# Fitting a nanobody to a dienelactone hydrolase domain protein

The surface covered by this nanobody was a patch of helices and loops, mixing aromatic and aliphatic side chains with polar and charged ones. It belonged to a dienelactone hydrolase domain-containing protein from the leotiomyceta fungi. Every structure and outcome described here was computed, and none was measured.

Target sequence: MQQEWDGFTTVVGYCTYQPARLKVAPVGYCFGAKYVVRSLGDGSIDAGYIAHPAAIEKSELEAVKGPLAIAAAEVDTIFPTNLRHDSEALLQKLGTPWQLNVYAGVTHGFAVRCDLSDKRQKYAKESAFLLALQWFEEHVGA

Starting nanobody: EVQLVESGGGLVQAGGSLRLSCVASGITIKDDFLAWYRQPPGNERDWVATIYDGDPTYADSVKGRFTVSRDNAKNTLYLQMNSLEPEDTATYYCWDANADIWGQGTLVTVSS

Here is the predicted structure of the unmutated complex.
């Protein structure tokens, strides 16, 4: 069976070929985001994107050594406003590229599963996906 | 109907132990991402521990002191809390990430 799409441990690789080595840029959703952040810290990946992250420790975020983009929900018991503000403060200290988008009117899980008949939820999901593509094009592509 | 019900909270002295239970009904939890969160008084919910496919992960603040487990026959998630500290005082919630449901919480108070 192929990798299960459940929004919690999904990591999707984005790879480009460079003269010296293959670049690896995974996507992490919910609990999967923890492993993307850890991999940015140990240098095993070249860039990362995470959406509605869960269970990331401050020490893991402090160790990040590469570009990281975050797509966050406005209302998220799993990644609440205070933790999002703390995370931004930590990112500002790292000196590596980062971007944080906060989508109004959506909740945890919006980048994987939401009500597509609701225009705000549809926009947020699609915009979060486009953020990942743009981020990897910027930091891995050319 | 689908619900999670936590129990086992109470007042305990620092250094003590408690075991929390989260009983699920209306769903089967054996293949789900399950987590414990806690909400200290006046604060947001903080992640405590996750278990998926028998593989637990813990927040740094509780690692080595807390153990998450589940009993599939009883459809129950557990949190064993040892060496409790006053900073562990919180309402503890279980969460089934697949169903996106929370329990009602159980209060743990650790006195010094």
């Amino acid at each position: 069976m192929q990798q299960e799409w459940d929004g919690f441990t999904t990591v999707v690789g984005y790879c480009t070929y460079q003269p010296a080595r293959l670049k690896v840029a995974p996507v992490g959703y919910c609990f999967g985001a923890k492993y993307v952040v850890r991999s940015l810290g140990d240098g095993s990946i070249d860039a990362g994107y995470i959406a509605h992250p869960a269970a990331i420790e401050k020490s893991e975020l402090e160790a990040v050594k590469g570009p990281l983009a975050i797509a966050a929900a406005e209302v998220d018991t799993i990644f609440p406003t205070n933790l999002r503000h703390d995370s931004e403060a930590l990112l500002q200290k790292l000196g590596t590229p980062w971007q944080l988008n906060v989508y109004a009117g959506v909740t945890h899980g919006f980048a994987v599963r939401c009500d597509l008949s609701d225009k705000r939820q549809k926009y947020a999901k699609e915009s979060a996906f486009l953020l990942a593509l743009q981020w990897f094009e910027e930091h891995v592509g050319a | 109907e689908v619900q999670l019900v936590e129990s086992g909270g109470g007042l305990v002295q620092a250094g003590g132990s408690l075991r929390l239970s989260c009983v699920a009904s209306g769903i089967t939890i054996k293949d789900d991402f399950l987590a414990w969160y806690r909400q200290p008084p006046g604060n947001e919910r903080d992640w405590v521990a996750t278990i998926y496919d028998g593989d637990p992960t813990y927040a740094d603040s509780v690692k080595g002191r807390f153990t998450v487990s589940r009993d599939n026959a009883k459809n129950t998630l557990y949190l064993q809390m040892n060496s409790l500290e006053p900073e562990d005082t919180a309402t503890y919630y279980c969460w089934d990430a697949n169903a996106d449901i929370w329990g009602q919480g159980t209060l743990v108070t650790v006195s010094s």

Residues are numbered sequentially along each chain, without an antibody numbering scheme. In the starting model, binder residues Phe33, Thr50 and Trp95, one from each complementarity-determining region (CDR), gathered around target Phe31. The binder's framework also took part, with Tyr37, Arg45 and Trp102 covering target Thr77 and Ile78. Each variant carried one swap and was compared with the template, meaning the best design so far.

## 1. Thr50Ser

Binder Thr50, in CDR2, rested against target Phe31. The computed verdict on Thr50Ser was probably no real difference in affinity, so the template stayed. Serine, lacking threonine's methyl group, only grazed Phe31, but binder Trp47 picked up contact with that ring and may have compensated.

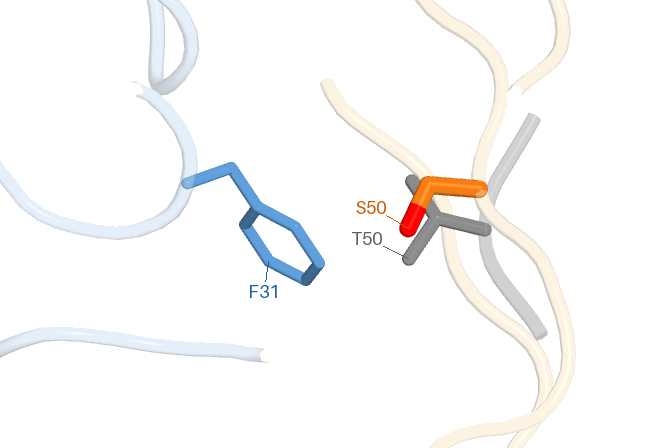
Thr50Ser beside target Phe31, with the old side chain in gray, the new one in orange and the target in blue. Each close-up shows one of several predicted models, with close polar atoms joined by dashes; the text counts only contacts that most of the models share.

## 2. Phe33Arg

Binder Phe33, in CDR1, lay against target Asp6 and Phe31. With Phe33Arg present, the binder's hold was predicted to loosen, and the swap was dropped. The variant could not be placed reliably, so its contacts were unknown. Possibly a long, charged side chain suited the Phe31 ring poorly, despite the acidic Asp6 nearby.

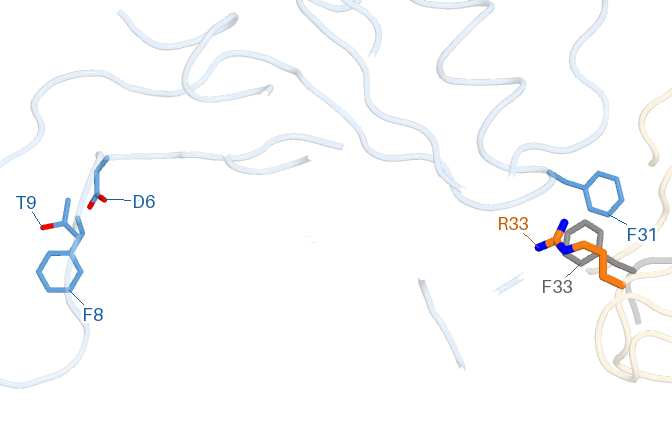
Phe33Arg with target Asp6, Phe8, Thr9 and Phe31.

## 3. Asn98Ile

Binder Asn98, in CDR3, had no consistent partner on the target. When the Asn98Ile variant was set against the template, its modelled binding was about the same, and asparagine stayed. Isoleucine merely brushed target Asp6, which presumably offered little to a hydrocarbon side chain.

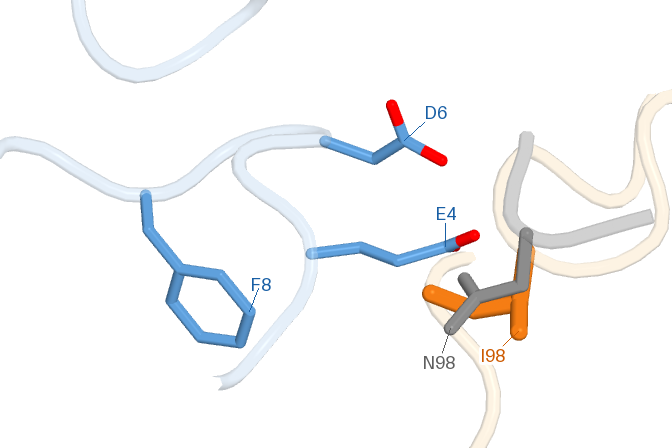
Asn98Ile with target Glu4, Asp6 and Phe8.

## 4. Asn98Leu

Asn98Leu put a differently branched side chain at the same unengaged binder position. The variant's predicted engagement with the target remained steady, leaving the template unchanged. Leucine did settle against target Phe8, but a new hydrophobic contact was apparently not enough to matter.

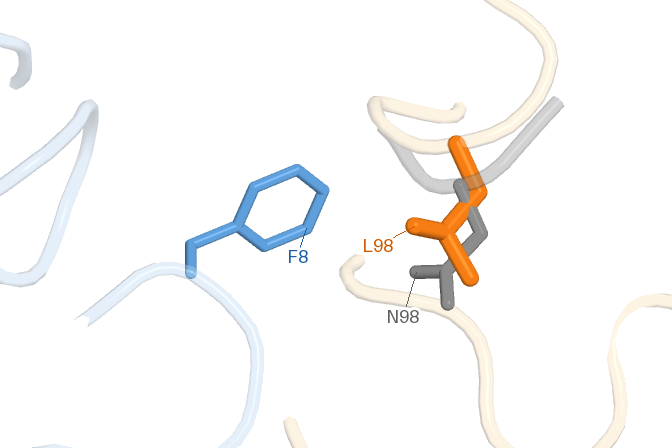
Asn98Leu with target Phe8.

## 5. Ala59Tyr

Binder Ala59, in CDR2, lightly touched target Glu57. Here Ala59Tyr kept predicted binding level and was not adopted.

Tyrosine met target Leu83, and the binder shifted. Its Tyr37 and Glu44 gained hydrogen bonds to the backbones of target Ile78 and Thr81, respectively, and its Asp46 gained one to target Asn82. Meanwhile, binder Thr50 left target Phe31, and binder Asp60 lost both a backbone hydrogen bond and a like-charge encounter with Glu57. The gains and losses plausibly cancelled.

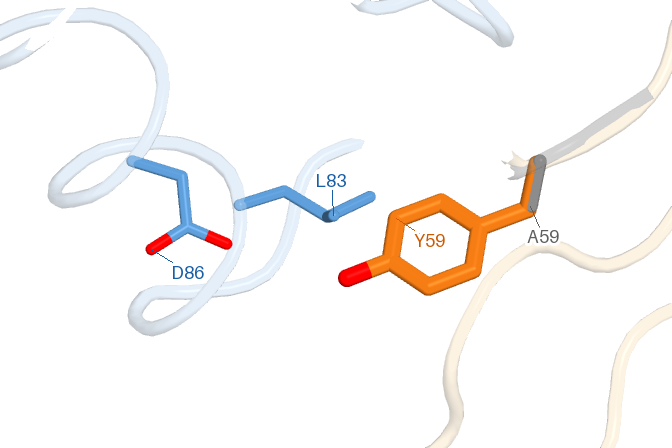
Ala59Tyr with target Leu83 and Asp86, the old binder overlaid on the new pose.

## 6. Tyr58Asp

Binder Tyr58, also in CDR2, made only glancing contact with target Glu57. Tyr58Asp was a predicted gain for binding, and this variant became the template. Aspartate touched Glu57 just as faintly, so direct contacts did not explain the result. A small, charged residue may simply have suited the fringe of the interface better than an aromatic ring.

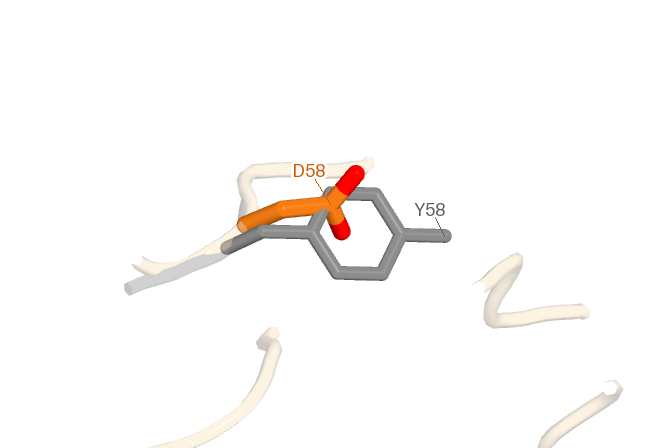
Tyr58Asp, with no target residue near enough to draw.

## 7. Trp95Tyr

In the new template, binder Trp95 in CDR3 sat against target Cys30, Ile78 and His108. The modelled reading of Trp95Tyr was probably no change in affinity, and tryptophan was retained.

Tyrosine contacted target Phe31 and Ile78. Binder Ala35 and Tyr37 also reached Phe31, binder Trp47 traded target Lys34 for Glu57, and binder Thr57 lost its hydrogen bond to target Tyr35. The interface seemed able to rearrange around either aromatic residue.

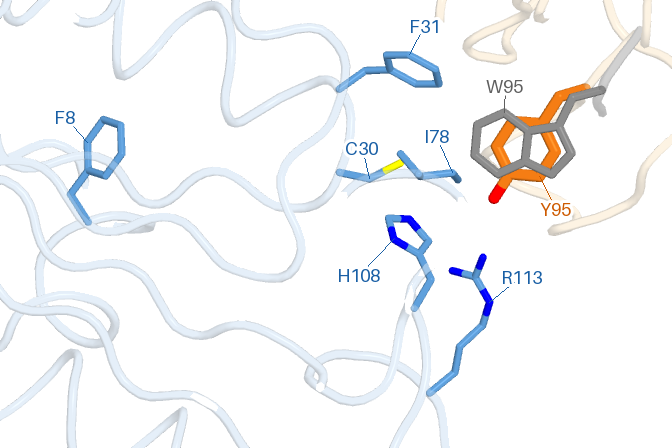
Trp95Tyr with target Phe8, Cys30, Phe31, Ile78, His108 and Arg113.

## 8. Phe33Val

Binder Phe33 now leaned on target Phe8 and Phe31. With Phe33Val in place, the binder's grip was expected to tighten, and the template became Tyr58Asp + Phe33Val. Valine gave up Phe8 but kept Phe31, which binder Tyr37 and Ala97 now contacted too. A compact hydrophobic side chain may have let these neighbours close around the target's ring.

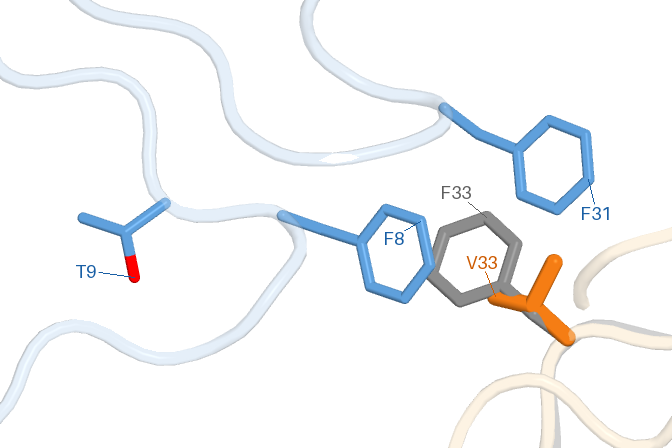
Phe33Val with target Phe8, Thr9 and Phe31.

## 9. Asp58Leu

Binder Asp58 only skimmed target Glu57. Compared with the template, the Asp58Leu variant showed inferior computed binding and was set aside. Leucine skimmed Glu57 too, but binder Ala97 lost target Phe31, and binder Lys63 came close to target Arg38. The lost packing and the repulsion between positive charges could both have contributed.

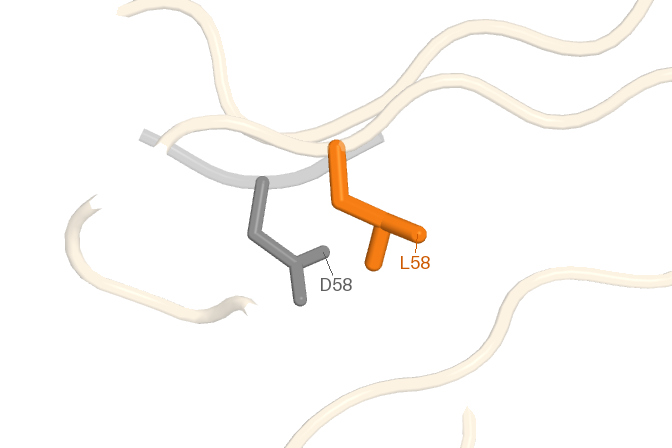
Asp58Leu, with no target residue within drawing range.

## 10. Thr50Trp

Thr50Trp placed the largest side chain where the binder's threonine touched target Phe31. The variant's engagement faded in the prediction, so threonine stayed. Tryptophan reached target Tyr35 as well as Phe31, but binder Ala97 came off Phe31. The rigid indole may have been too bulky to fit without disturbing nearby packing.

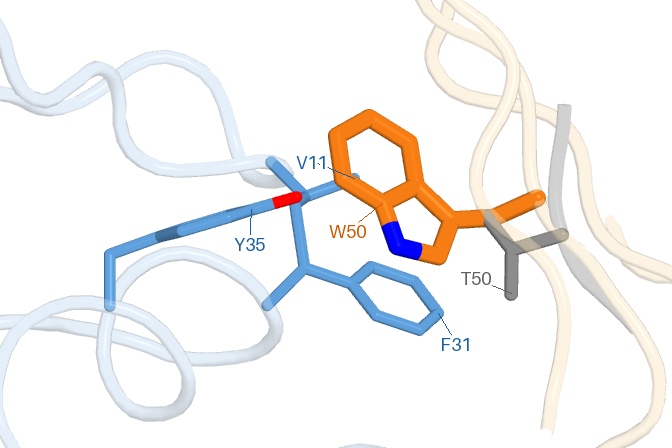
Thr50Trp with target Val11, Phe31 and Tyr35.

## 11. Thr50Met

Thr50Met replaced the same threonine, beside target Phe31, with a long, flexible side chain. Here the swap held modelled binding steady and was not carried forward. Like tryptophan, methionine touched target Phe31 and Tyr35, but it left the contact from binder Ala97 intact. Flexibility probably let it fit, although reaching Tyr35 brought no evident benefit.

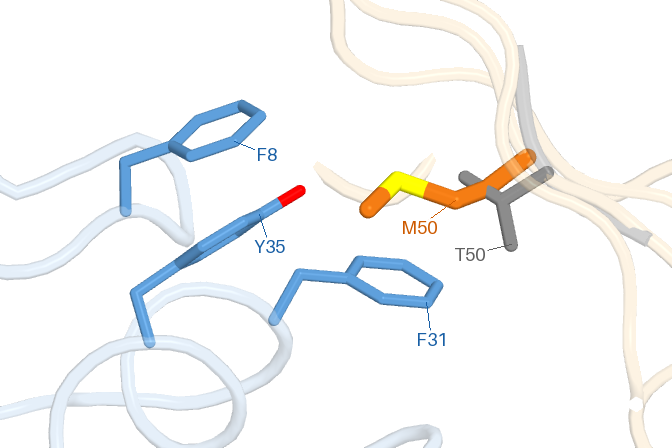
Thr50Met with target Phe8, Phe31 and Tyr35.

## 12. Asp58Phe

Asp58Phe put an aromatic ring where the binder's aspartate grazed target Glu57. It was a predicted loss for binding, and aspartate remained. Phenylalanine scarcely met Glu57, while binder Thr57 lost its hydrogen bond to target Tyr35 and binder Ala97 lost target Phe31. Tyrosine, leucine and phenylalanine had all trailed aspartate, suggesting that larger, more hydrophobic residues here unsettled the interface indirectly.

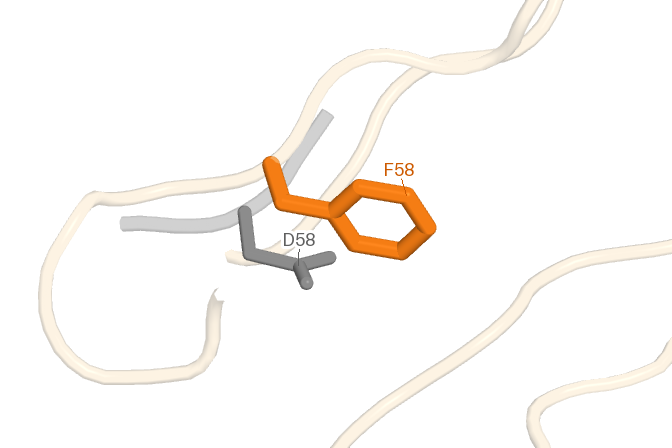
Asp58Phe, with no target residue close enough to show.

## 13. Ala59Leu

Binder Ala59 still made only slight contact with target Glu57. The computed verdict on Ala59Leu was a large loss in affinity, and the swap was discarded. Leucine found no lasting contact, and the binder adopted a different pose. Size alone was an unlikely explanation, since the larger tyrosine had been tolerated, albeit in an earlier template. The contacts left the cause unclear.

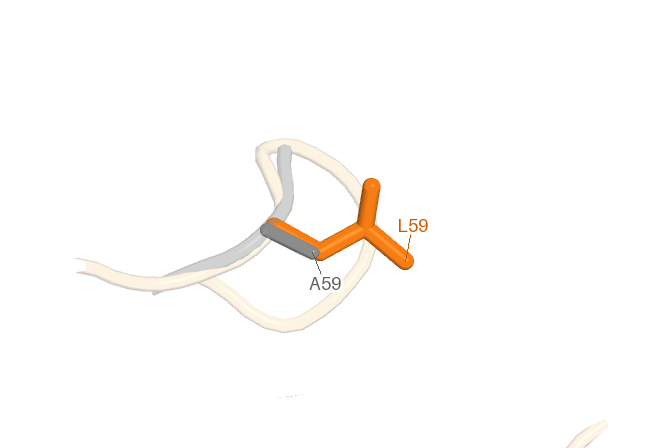
Ala59Leu, with the old binder overlaid on the new pose and no target residue near enough to draw.

## 14. Ala97Glu

Binder Ala97, in CDR3, rested on target Phe31. Once Ala97Glu was present, the binder's hold was predicted to tighten, and the swap joined the template.

Glutamate lay against target Cys30 and Phe31 and formed a hydrogen bond to the Phe31 backbone, while its own backbone formed one to target Arg113. The pose shifted: binder Trp47 gained target Glu57, binder Tyr37 left Phe31, and binder Trp95 left Cys30 and Phe31. Glutamate probably served twice over, its methylene groups providing packing and its carboxylate accepting a hydrogen bond.

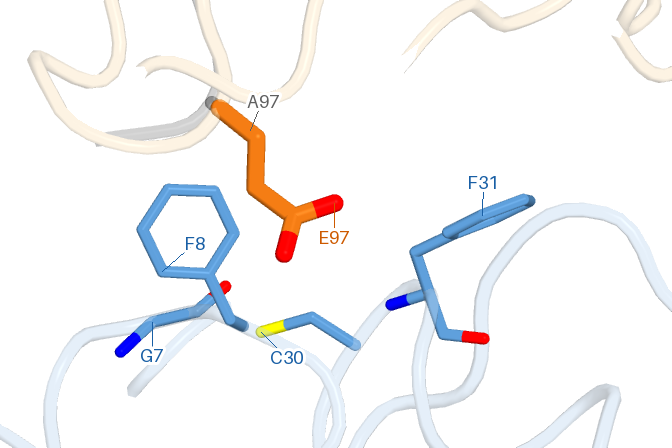
Ala97Glu with target Gly7, Phe8, Cys30 and Phe31.

## 15. Glu97Asp

Glu97Asp kept the charge but shortened the binder residue that engaged target Cys30, Phe31 and Arg113. The variant's modelled engagement weakened, and glutamate was kept. Aspartate lost the hydrogen bonds and only brushed target Asp6, Gly7, Cys30, Phe31, His108 and Arg113, although binder Trp95 regained Phe31. Negative charge was apparently insufficient without glutamate's reach.

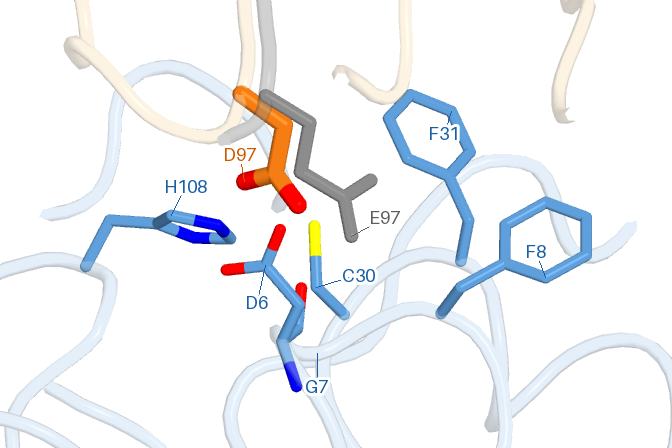
Glu97Asp with target Asp6, Gly7, Phe8, Cys30, Phe31 and His108.

## 16. Glu97Leu

Binder Glu97 combined packing against target Cys30 and Phe31 with hydrogen bonding. Here Glu97Leu lowered predicted binding, so the template stood. Leucine preserved the packing, binder Tyr37 returned to Phe31, and binder Trp95 returned to Cys30 and Phe31. The hydrogen bonds were gone, however, and extra nonpolar contact seemingly could not replace them.

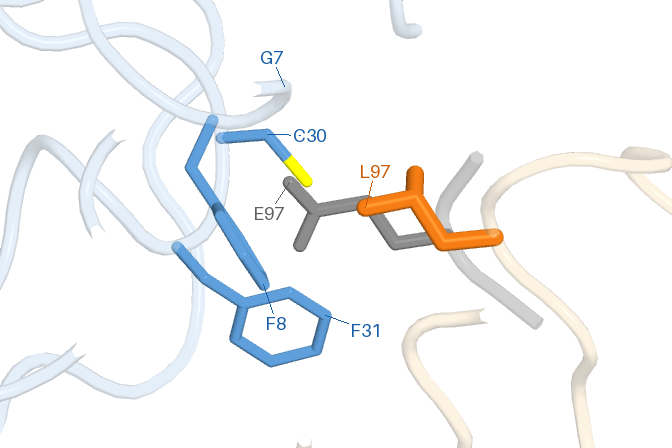
Glu97Leu with target Gly7, Phe8, Cys30 and Phe31.

## 17. Val33Phe

Val33Phe restored the binder's original CDR1 residue where valine touched target Phe31. The swap was a computed loss for binding and was not kept. Phenylalanine contacted target Thr9 and Phe31, and binder Trp95 regained target Cys30, so lost contacts did not explain the outcome. Valine had now prevailed with either alanine or glutamate at binder position 97, suggesting that its compact shape fitted better.

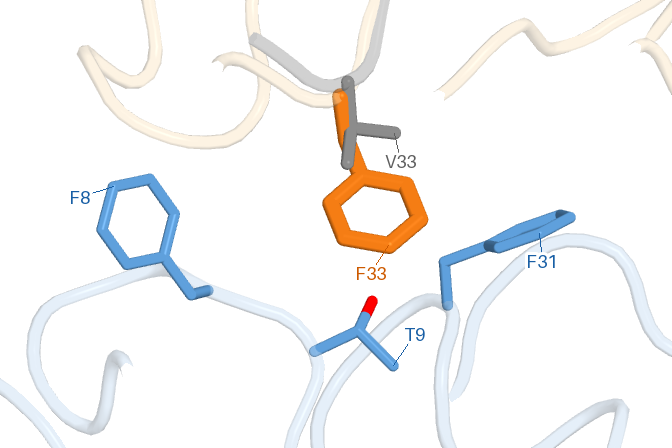
Val33Phe with target Phe8, Thr9 and Phe31.

## The resulting design

The best design overall was Phe33Val + Tyr58Asp + Ala97Glu. Its predicted binding was far better than that of the starting nanobody, though its interface was modelled with only moderate confidence.

Final nanobody: EVQLVESGGGLVQAGGSLRLSCVASGITIKDDVLAWYRQPPGNERDWVATIYDGDPTDADSVKGRFTVSRDNAKNTLYLQMNSLEPEDTATYYCWDENADIWGQGTLVTVSS

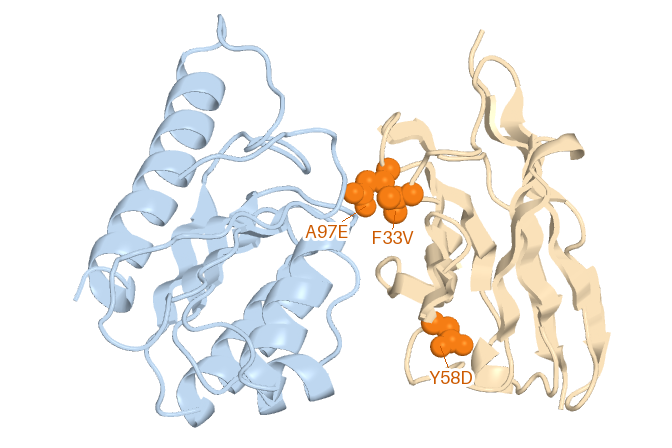
The final complex, with the target in pale blue, the binder in pale orange and the side chains from Phe33Val + Tyr58Asp + Ala97Glu as orange spheres.

## What the target wanted from a binder

The predictions favored modestly sized side chains against target Phe31: valine at binder position 33 and threonine at 50, where serine and methionine also served. At binder position 97 they favored glutamate, apparently for both its reach and its hydrogen bonding, and at 58 they preferred aspartate despite its minimal contact.

The models also relied on binder aromatics, with Tyr37, Trp95 and Trp102 covering target Ile78, Tyr52 meeting target Phe8, and Trp47 spanning target Lys34, Ala55 and Glu57. Tyrosine could stand in at 95. Hydrogen bonds linked binder Thr57 to target Tyr35, and binder Asp60 to target Glu57 and Ser59. Apart from 95, these positions were never swapped, so their preferences remained untested.

On the binder, the predictions argued against arginine or phenylalanine at 33, tryptophan at 50, large hydrophobic residues at 58, aspartate or leucine at 97, and especially leucine at 59. They favored a close fit around target Phe31 over simply adding hydrophobic bulk.